The starting design is a nanobody modelled against a DUF6504 domain-containing protein, where it lies across several strands and their neighbouring loops.

Target sequence: MDTMHREEVATVWTTSSGAPERFIWHRRRFIVCARPIPWMSRVRWWKDNTDLVGTKNALMVERPMWQVQAKALDDGEMLIFDLAVGAGPQWSIRVVSD

Starting nanobody: EVQLVESGGRLVRTGGSLRLSCAASGFTFSSNAMGWFRQAPGKEREVVAAINLVLGTTWHADSVKGRFTISRDNAKNTVYLQMNSLKPEDTAVYYCAALGFLVGTGEIIEYWGQGTQVTVSS

Folding the sequences together gives this model.
Amino acid sequence: MDTMHREEVATVWTTSSGAPERFIWHRRRFIVCARPIPWMSRVRWWKDNTDLVGTKNALMVERPMWQVQAKALDDGEMLIFDLAVGAGPQWSIRVVSD
Amino acid sequence: EVQLVESGGRLVRTGGSLRLSCAASGFTFSSNAMGWFRQAPGKEREVVAAINLVLGTTWHADSVKGRFTISRDNAKNTVYLQMNSLKPEDTAVYYCAALGFLVGTGEIIEYWGQGTQVTVSS
């Protein structure tokens, strides 16, 4: 449980439409090299009284996400990332395994 | 270490106004949402207002709609709760909360402040 809840951040630059274009992660520069795939994550926030009949009081929070294929500028390594859109230039990022 | 620090709670008269602030620091990843909760003695904690920090959308509980307004300052990672037309039933400890989301699993992590007391006298 310790380290599995840590997410890393990247500094992200976007196109005018908001899609990720390039980013810095672990001091490495990456360029998105294929069409990024958008999706929307929805998370229920209201956990108290979740046993109540008619849980329509649950607060749903929408989280815009991107899956990107990106190339590291230092050595050409190609990786796939999940990015969660942030309120500023710092977005949460995770390398997709393999 | 993540810290949420509420401020602004105090004693006010019925019909008065008060502004609560919540400053966030120490995040190791971006928070996507923040909100205000309250708990009065003998009652369950309830959500008062929330804001999606990415989309800018806001939500207010029916009991406070038209009287309370959540807002934010993106540059400072600070959210506010403007409370107008206060009533004795608004008396509670008010908590700021923030949500972190794990990208891979969608699991949520909740961060909570220590609370600030708001007391509305008749």
């Amino acid at each position: 449980m310790d380290t599995m809840h840590r997410e890393e951040v990247a500094t992200v630059w976007t196109t005018s439409s908001g899609a990720p274009e390039r980013f810095i992660w672990h001091r490495r520069r990456f360029i998105v090299c294929a069409r990024p795939i958008p999706w929307m994550s929805r998370v229920r926030w209201w956990k108290d009284n979740t046993d109540l009949v008619g849980t329509k009081n649950a607060l749903m929070v929408e989280r815009p996400m991107w899956q990107v294929q990106a190339k590291a500028l230092d050595d050409g390594e190609m990786l796939i990332f999940d990015l969660a859109v942030g309120a500023g230039p710092q977005w949460s990022i995770r390398v997709v395994s393999d | 270490e993540v810290q949420l620090v509420e401020s602004g709670g105090r004693l006010v008269r019925t019909g008065g106004s008060l502004r609560l602030s919540c400053a966030a620091s120490g995040f190791t990843f971006s928070s996507n949402a923040m909100g205000w909760f309250r708990q009065a003695p003998g009652k369950e904690r309830e959500v008062v207002a929330a804001i999606n920090l990415v989309l800018g959308t806001t939500w207010h509980a029916d009991s406070v709609k038209g009287r309370f307004t959540i807002s934010r300052d993106n540059a400072k990672n600070t959210v506010y709760l403007q409370m107008n037309s206060l009533k004795p039933e608004d008396t509670a400890v008010y908590y700021c909360a923030a949500l972190g989301f794990l990208v891979g699993t969608g699991e949520i992590i909740e961060y909570w402040g220590q609370g600030t007391q708001v007391t509305v006298s008749s």

All structures and binding effects described here are computed, and none has been measured. Numbering is sequential along each chain, and mutations are always in the binder.

The binder's Ala33, Phe37, Ala50 and Leu99 gather around target Trp45. CDR2 rests on target Glu62, Pro64, Val85 and Gly86, while CDR3 reaches target Glu7, Val43, Arg63 and Arg94. Each candidate is compared with the baseline, the best design so far.

The first candidate changes Val54 to Asn and Leu55 to Phe in CDR2. The valine rests on target Pro64, Val85 and Gly86, the leucine on target Glu62 and Pro64. Predicted affinity is far lower, and no reliable pose emerges. Added polarity, added bulk or both may spoil the fit.

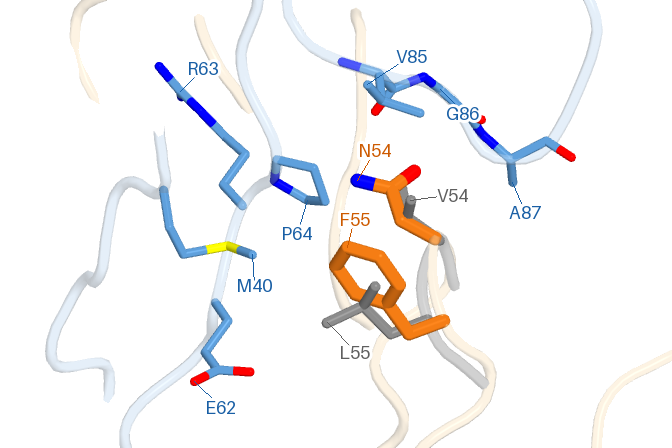
Val54 to Asn and Leu55 to Phe, overlaid on the earlier pose near target Glu62, Pro64 and Val85, with old side chains gray, new ones orange and target residues blue. Each close-up shows one of several predicted models, with close polar atoms joined by dashes; the description keeps to bonds found in a majority of the models.

Gly104 to Ser alters a CDR3 residue that grazes target Arg94. Predicted affinity increases, and the mutation is kept. The serine contacts target Glu8 and may also steady the loop, being less flexible than glycine.

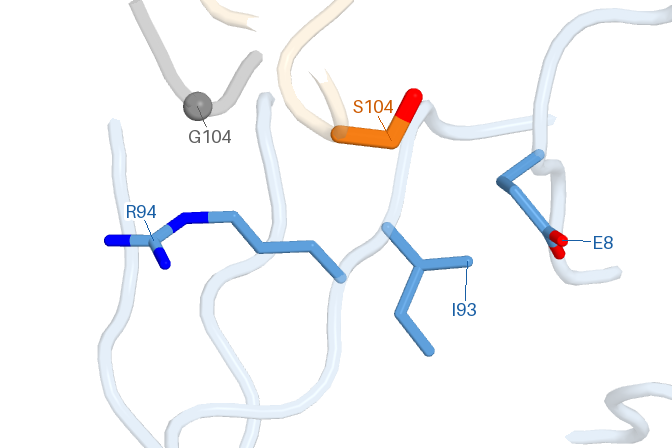
Gly104 to Ser near target Glu8 and Arg94, with the old binder overlaid on the new pose.

Gly35 to Tyr, in CDR1, comes with Leu102 to Lys, in CDR3. The glycine just reaches target Trp45, and the leucine lies against target Glu7. The pair underperforms badly in silico and cannot be placed with confidence. Tyrosine may crowd the target tryptophan, though the lysine could also be responsible.

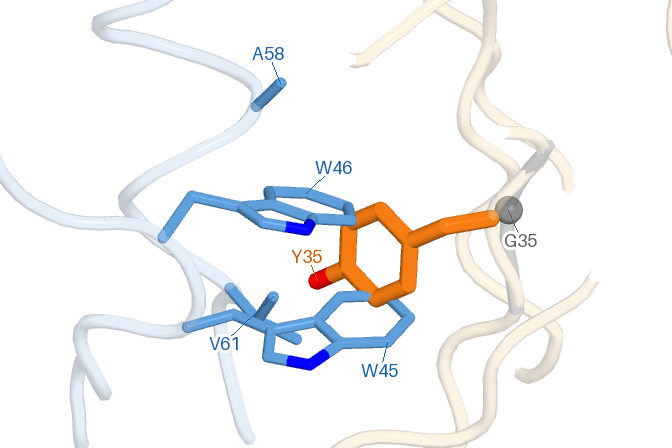
Gly35 to Tyr, overlaid on the earlier pose near target Trp45 and Trp46.

Phe27 to Leu changes a CDR1 residue with no lasting target contact, while Ala98 to Gly trims a CDR3 residue that brushes target Trp45. Predicted affinity is essentially unchanged, so the baseline stands. Neither new residue engages the target, and a hydrogen bond from binder Ser30 to target Glu7 disappears at no evident cost.

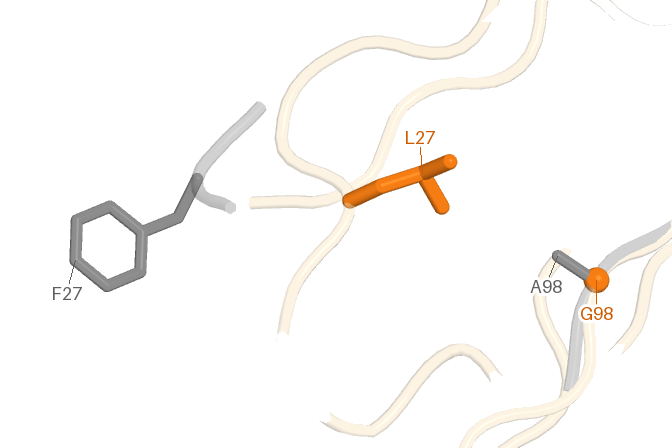
Phe27 to Leu and Ala98 to Gly, with the old binder overlaid on the new pose.

Val54 to Pro is tried alone, at the contact with target Pro64, Val85 and Gly86. The result is a predicted loss, with an uncertain pose. Proline restricts the backbone and removes its amide hydrogen, which may distort CDR2.

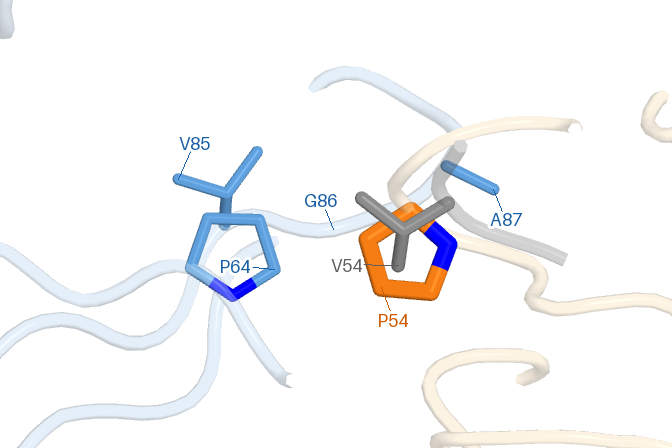
Val54 to Pro beside target Pro64, Val85 and Gly86.

In CDR3, Leu99 to Val and Phe101 to Asp replace a leucine touching target Trp45 and Val61 and a ring lying on target Arg63. Predicted affinity holds level, and neither is kept. In a shifted pose, Val99 meets target Trp45 and Trp46, and Asp101 forms a salt bridge with target Arg63. Binder Ser30, Asn32 and Ala33 each lose a contact, perhaps offsetting the new interactions.

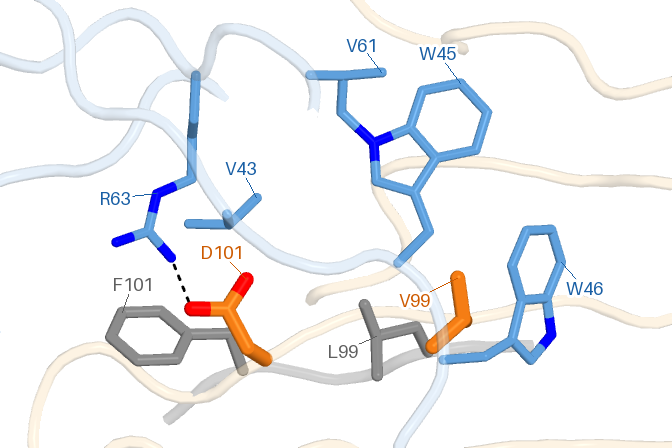
Leu99 to Val and Phe101 to Asp among target Trp45, Trp46, Val61 and Arg63.

Trp59 to Val removes a large CDR2 ring that, in the baseline, only skims target Asn57. The candidate performs about equally in silico and is set aside. Valine contacts target Leu59, and the ring appears dispensable.

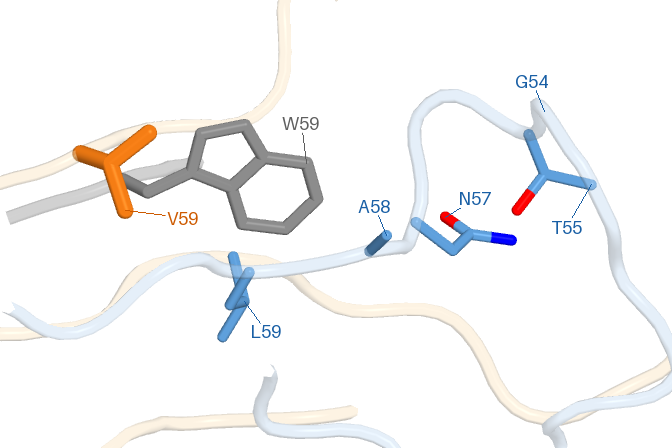
Trp59 to Val near target Asn57, Ala58 and Leu59.

Val54 to His and Phe101 to Glu alter the contacts with the target's Pro64 patch and Arg63, respectively. Predicted affinity decreases sharply, and no dependable pose is found. Since an acid at binder position 101 was tolerated earlier, histidine is the likelier cause, although this pair cannot establish it.

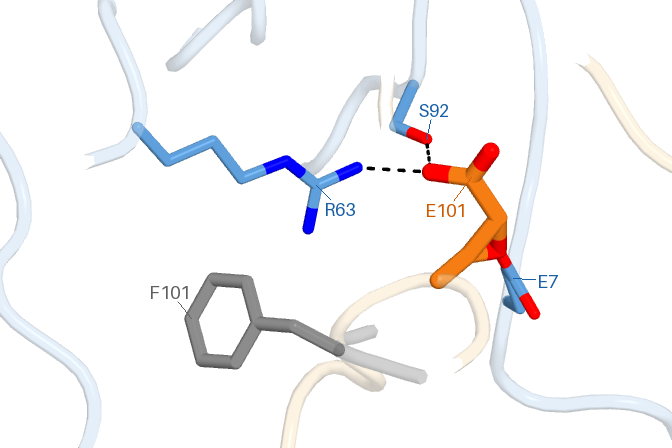
Phe101 to Glu near target Glu7, Arg63 and Ser92.

Asn52 to Arg replaces a CDR2 residue that hydrogen-bonds to the backbone of target Glu62. A large predicted loss follows, with no trustworthy pose. Although a positive charge might seem to suit a glutamate, arginine is probably too long to preserve this close backbone contact.

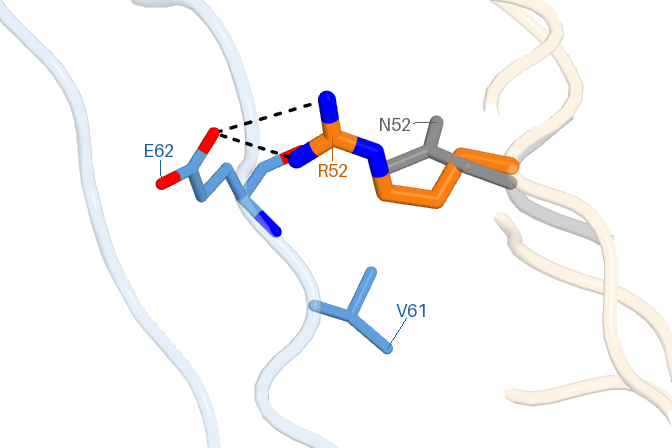
Asn52 to Arg beside target Val61 and Glu62.

The next candidate combines Phe101 to Val with Val103 to Leu. The phenylalanine leans on target Arg63, and Val103 sits among target Met65, Ser92, Ile93 and Arg94. It outperforms the baseline in silico, and both mutations carry forward. Val101 touches target Val43 and Arg63, making a backbone hydrogen bond to the latter. Leu103 reaches target Asp82 and bonds through its backbone to target Glu7 and Arg94, while binder Ser104 also bonds to that glutamate. Together, the mutations seem to seat CDR3 better for hydrogen bonding.

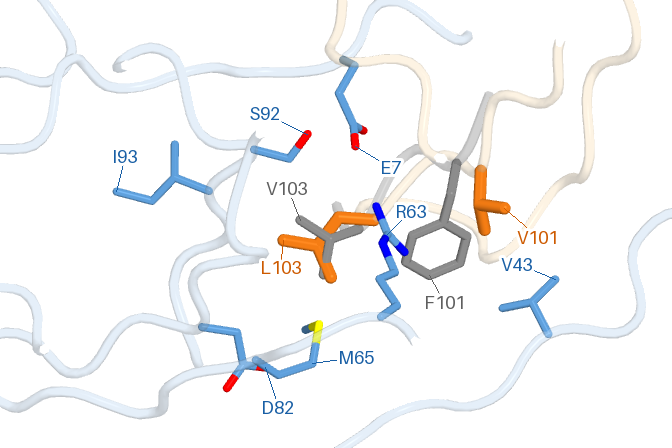
Phe101 to Val and Val103 to Leu among target Glu7, Val43, Arg63 and Asp82.

Ala33 to Ile and Gly35 to His enlarge two CDR1 residues. The alanine nestles against target Trp45 and Val61, and the glycine lies at the edge of the same tryptophan. Predicted affinity is much lower, and the complex has no convincing pose. There is probably too little room for the combined bulk.

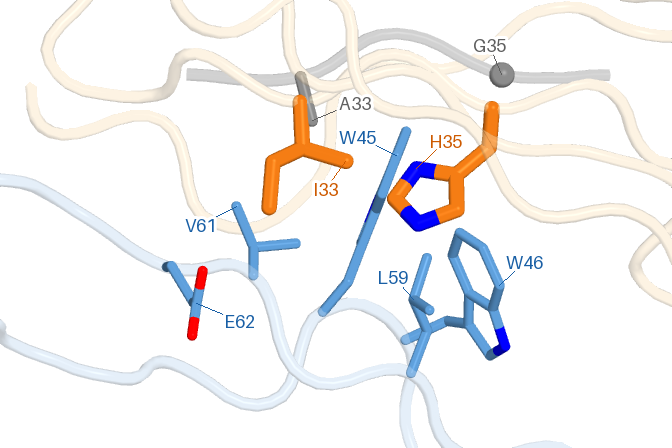
Ala33 to Ile and Gly35 to His, overlaid on the earlier pose near target Trp45 and Val61.

Also in CDR1, Ser31 to Leu accompanies Asn32 to Asp. The serine has no consistent partner, whereas the asparagine touches target Arg63. Predicted affinity is higher, and both join the baseline. Asp32 adds a salt bridge to that arginine with little change in shape, a likelier explanation than Leu31, which stays clear of the target. Binder Ser30 also gains a hydrogen bond to the backbone of target Ala87, and binder Leu103 now touches target Leu83.

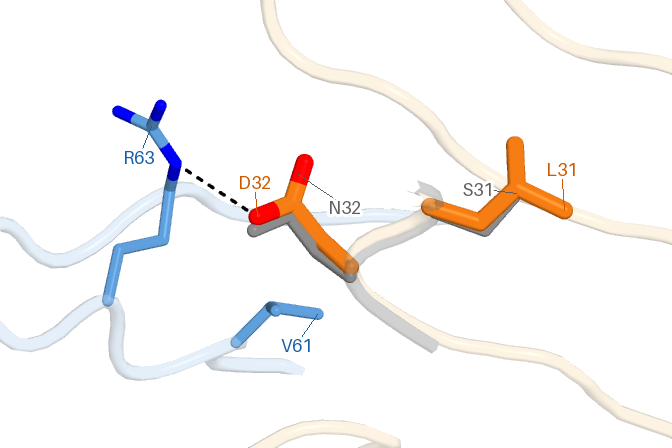
Ser31 to Leu and Asn32 to Asp with target Val61 and Arg63.

Leu103 to Trp is paired with Glu107 to Asn in CDR3. The leucine fits against target Asp82, Leu83 and Ser92 through Arg94, while the glutamate scarcely reaches target His5. Predicted affinity decreases steeply. Trp103 keeps the backbone hydrogen bonds but takes different neighbours, including target Trp39 and Met65, and binder Val101 loses its hold on target Arg63. The large ring may displace the loop, though Asn107, which has no stable contact, could contribute.

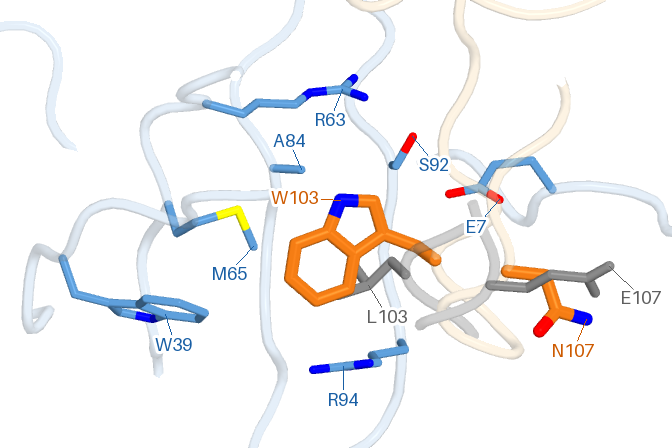
Leu103 to Trp and Glu107 to Asn with target Trp39, Arg63, Met65 and Arg94.

Val101 to Leu and Leu103 to Asn change the residues lying on target Val43 and Arg63 and on the target strands around Asp82 and Ser92. This candidate underperforms in silico. Leu101 preserves the valine's contacts, while Asn103 hydrogen-bonds to the backbone of target Asp82 and Ser92 but gives up the leucine's packing. The new bonds may not repay that loss and the cost of stripping water from an amide.

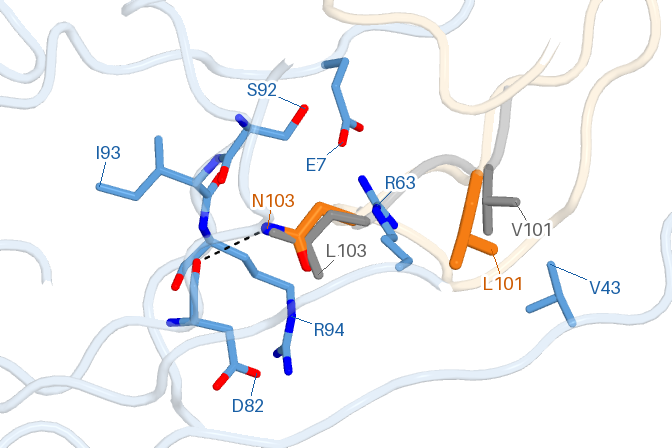
Val101 to Leu and Leu103 to Asn among target Val43, Arg63, Asp82 and Ser92.

Val101 to Asp and Leu103 to Ile start from those same contacts. Predicted affinity is lower. Asp101 forms a salt bridge with target Arg63 but leaves target Val43, while Ile103 packs broadly but lacks the backbone bond to target Glu7. Either loss may matter, and a second acid may add little where binder Asp32 already pairs with the arginine.

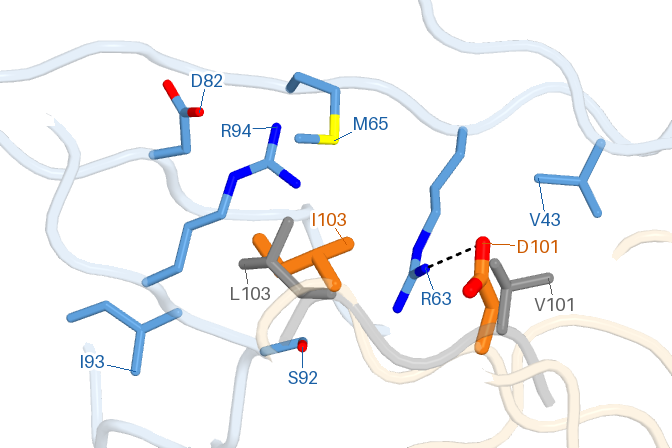
Val101 to Asp and Leu103 to Ile among target Val43, Arg63, Met65 and Arg94.

Ala33 to Tyr puts a ring where a methyl group meets target Trp45 and Val61. The outcome is a predicted loss. Tyrosine retains both contacts and adds a hydrogen bond to the backbone of target Glu62, so the contacts alone do not explain the result.

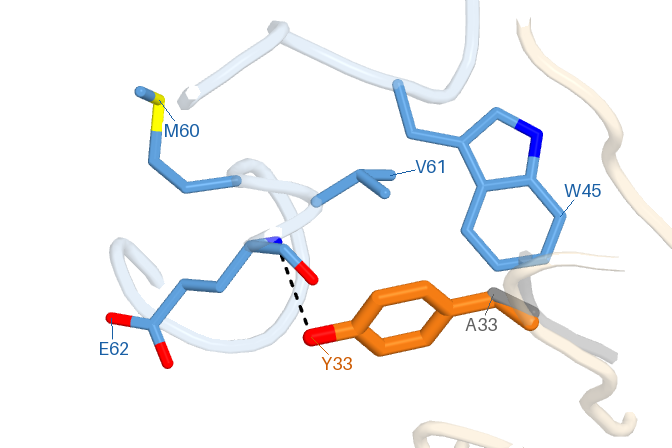
Ala33 to Tyr beside target Trp45, Val61 and Glu62.

The best design in the series carries Ser31 to Leu, Asn32 to Asp, Phe101 to Val, Val103 to Leu and Gly104 to Ser. Its predicted affinity is far higher than that of the starting design, and its interface is modelled with confidence.

Final nanobody: EVQLVESGGRLVRTGGSLRLSCAASGFTFSLDAMGWFRQAPGKEREVVAAINLVLGTTWHADSVKGRFTISRDNAKNTVYLQMNSLKPEDTAVYYCAALGVLLSTGEIIEYWGQGTQVTVSS

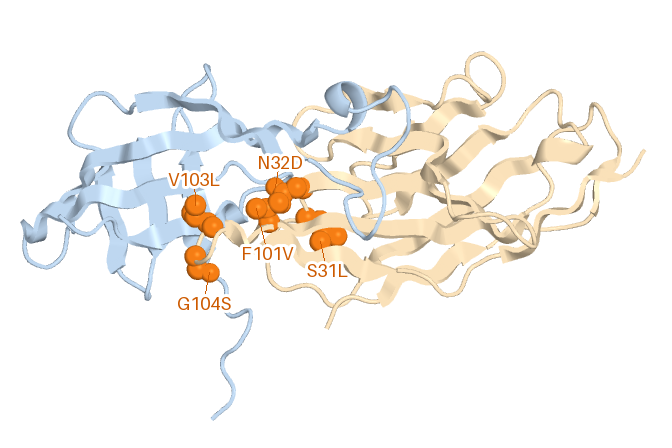
The final complex, with the target pale blue, the binder pale orange and side chains that differ from the start as orange spheres.

The predictions favor a binder that surrounds target Trp45 with nonpolar side chains at positions 33, 37 and 99, while keeping 33 and 35 small. At target Arg63 they favor a salt bridge from binder Asp32, along with a compact nonpolar residue at 101 that also reaches target Val43. Binder position 103 fares best with leucine, alongside Ser104 and hydrogen bonds from the loop backbone to target Glu7 and Arg94. CDR2 is best left with Asn52 on the target backbone and Val54 and Leu55 against target Pro64, whereas binder positions 27, 59 and 98 appear tolerant.

The predictions count against arginine at binder position 52, proline at 54 and tyrosine at 33. On the weaker evidence of paired mutations, they also discourage bulk at 35, polar residues at 54, and tryptophan or asparagine at 103.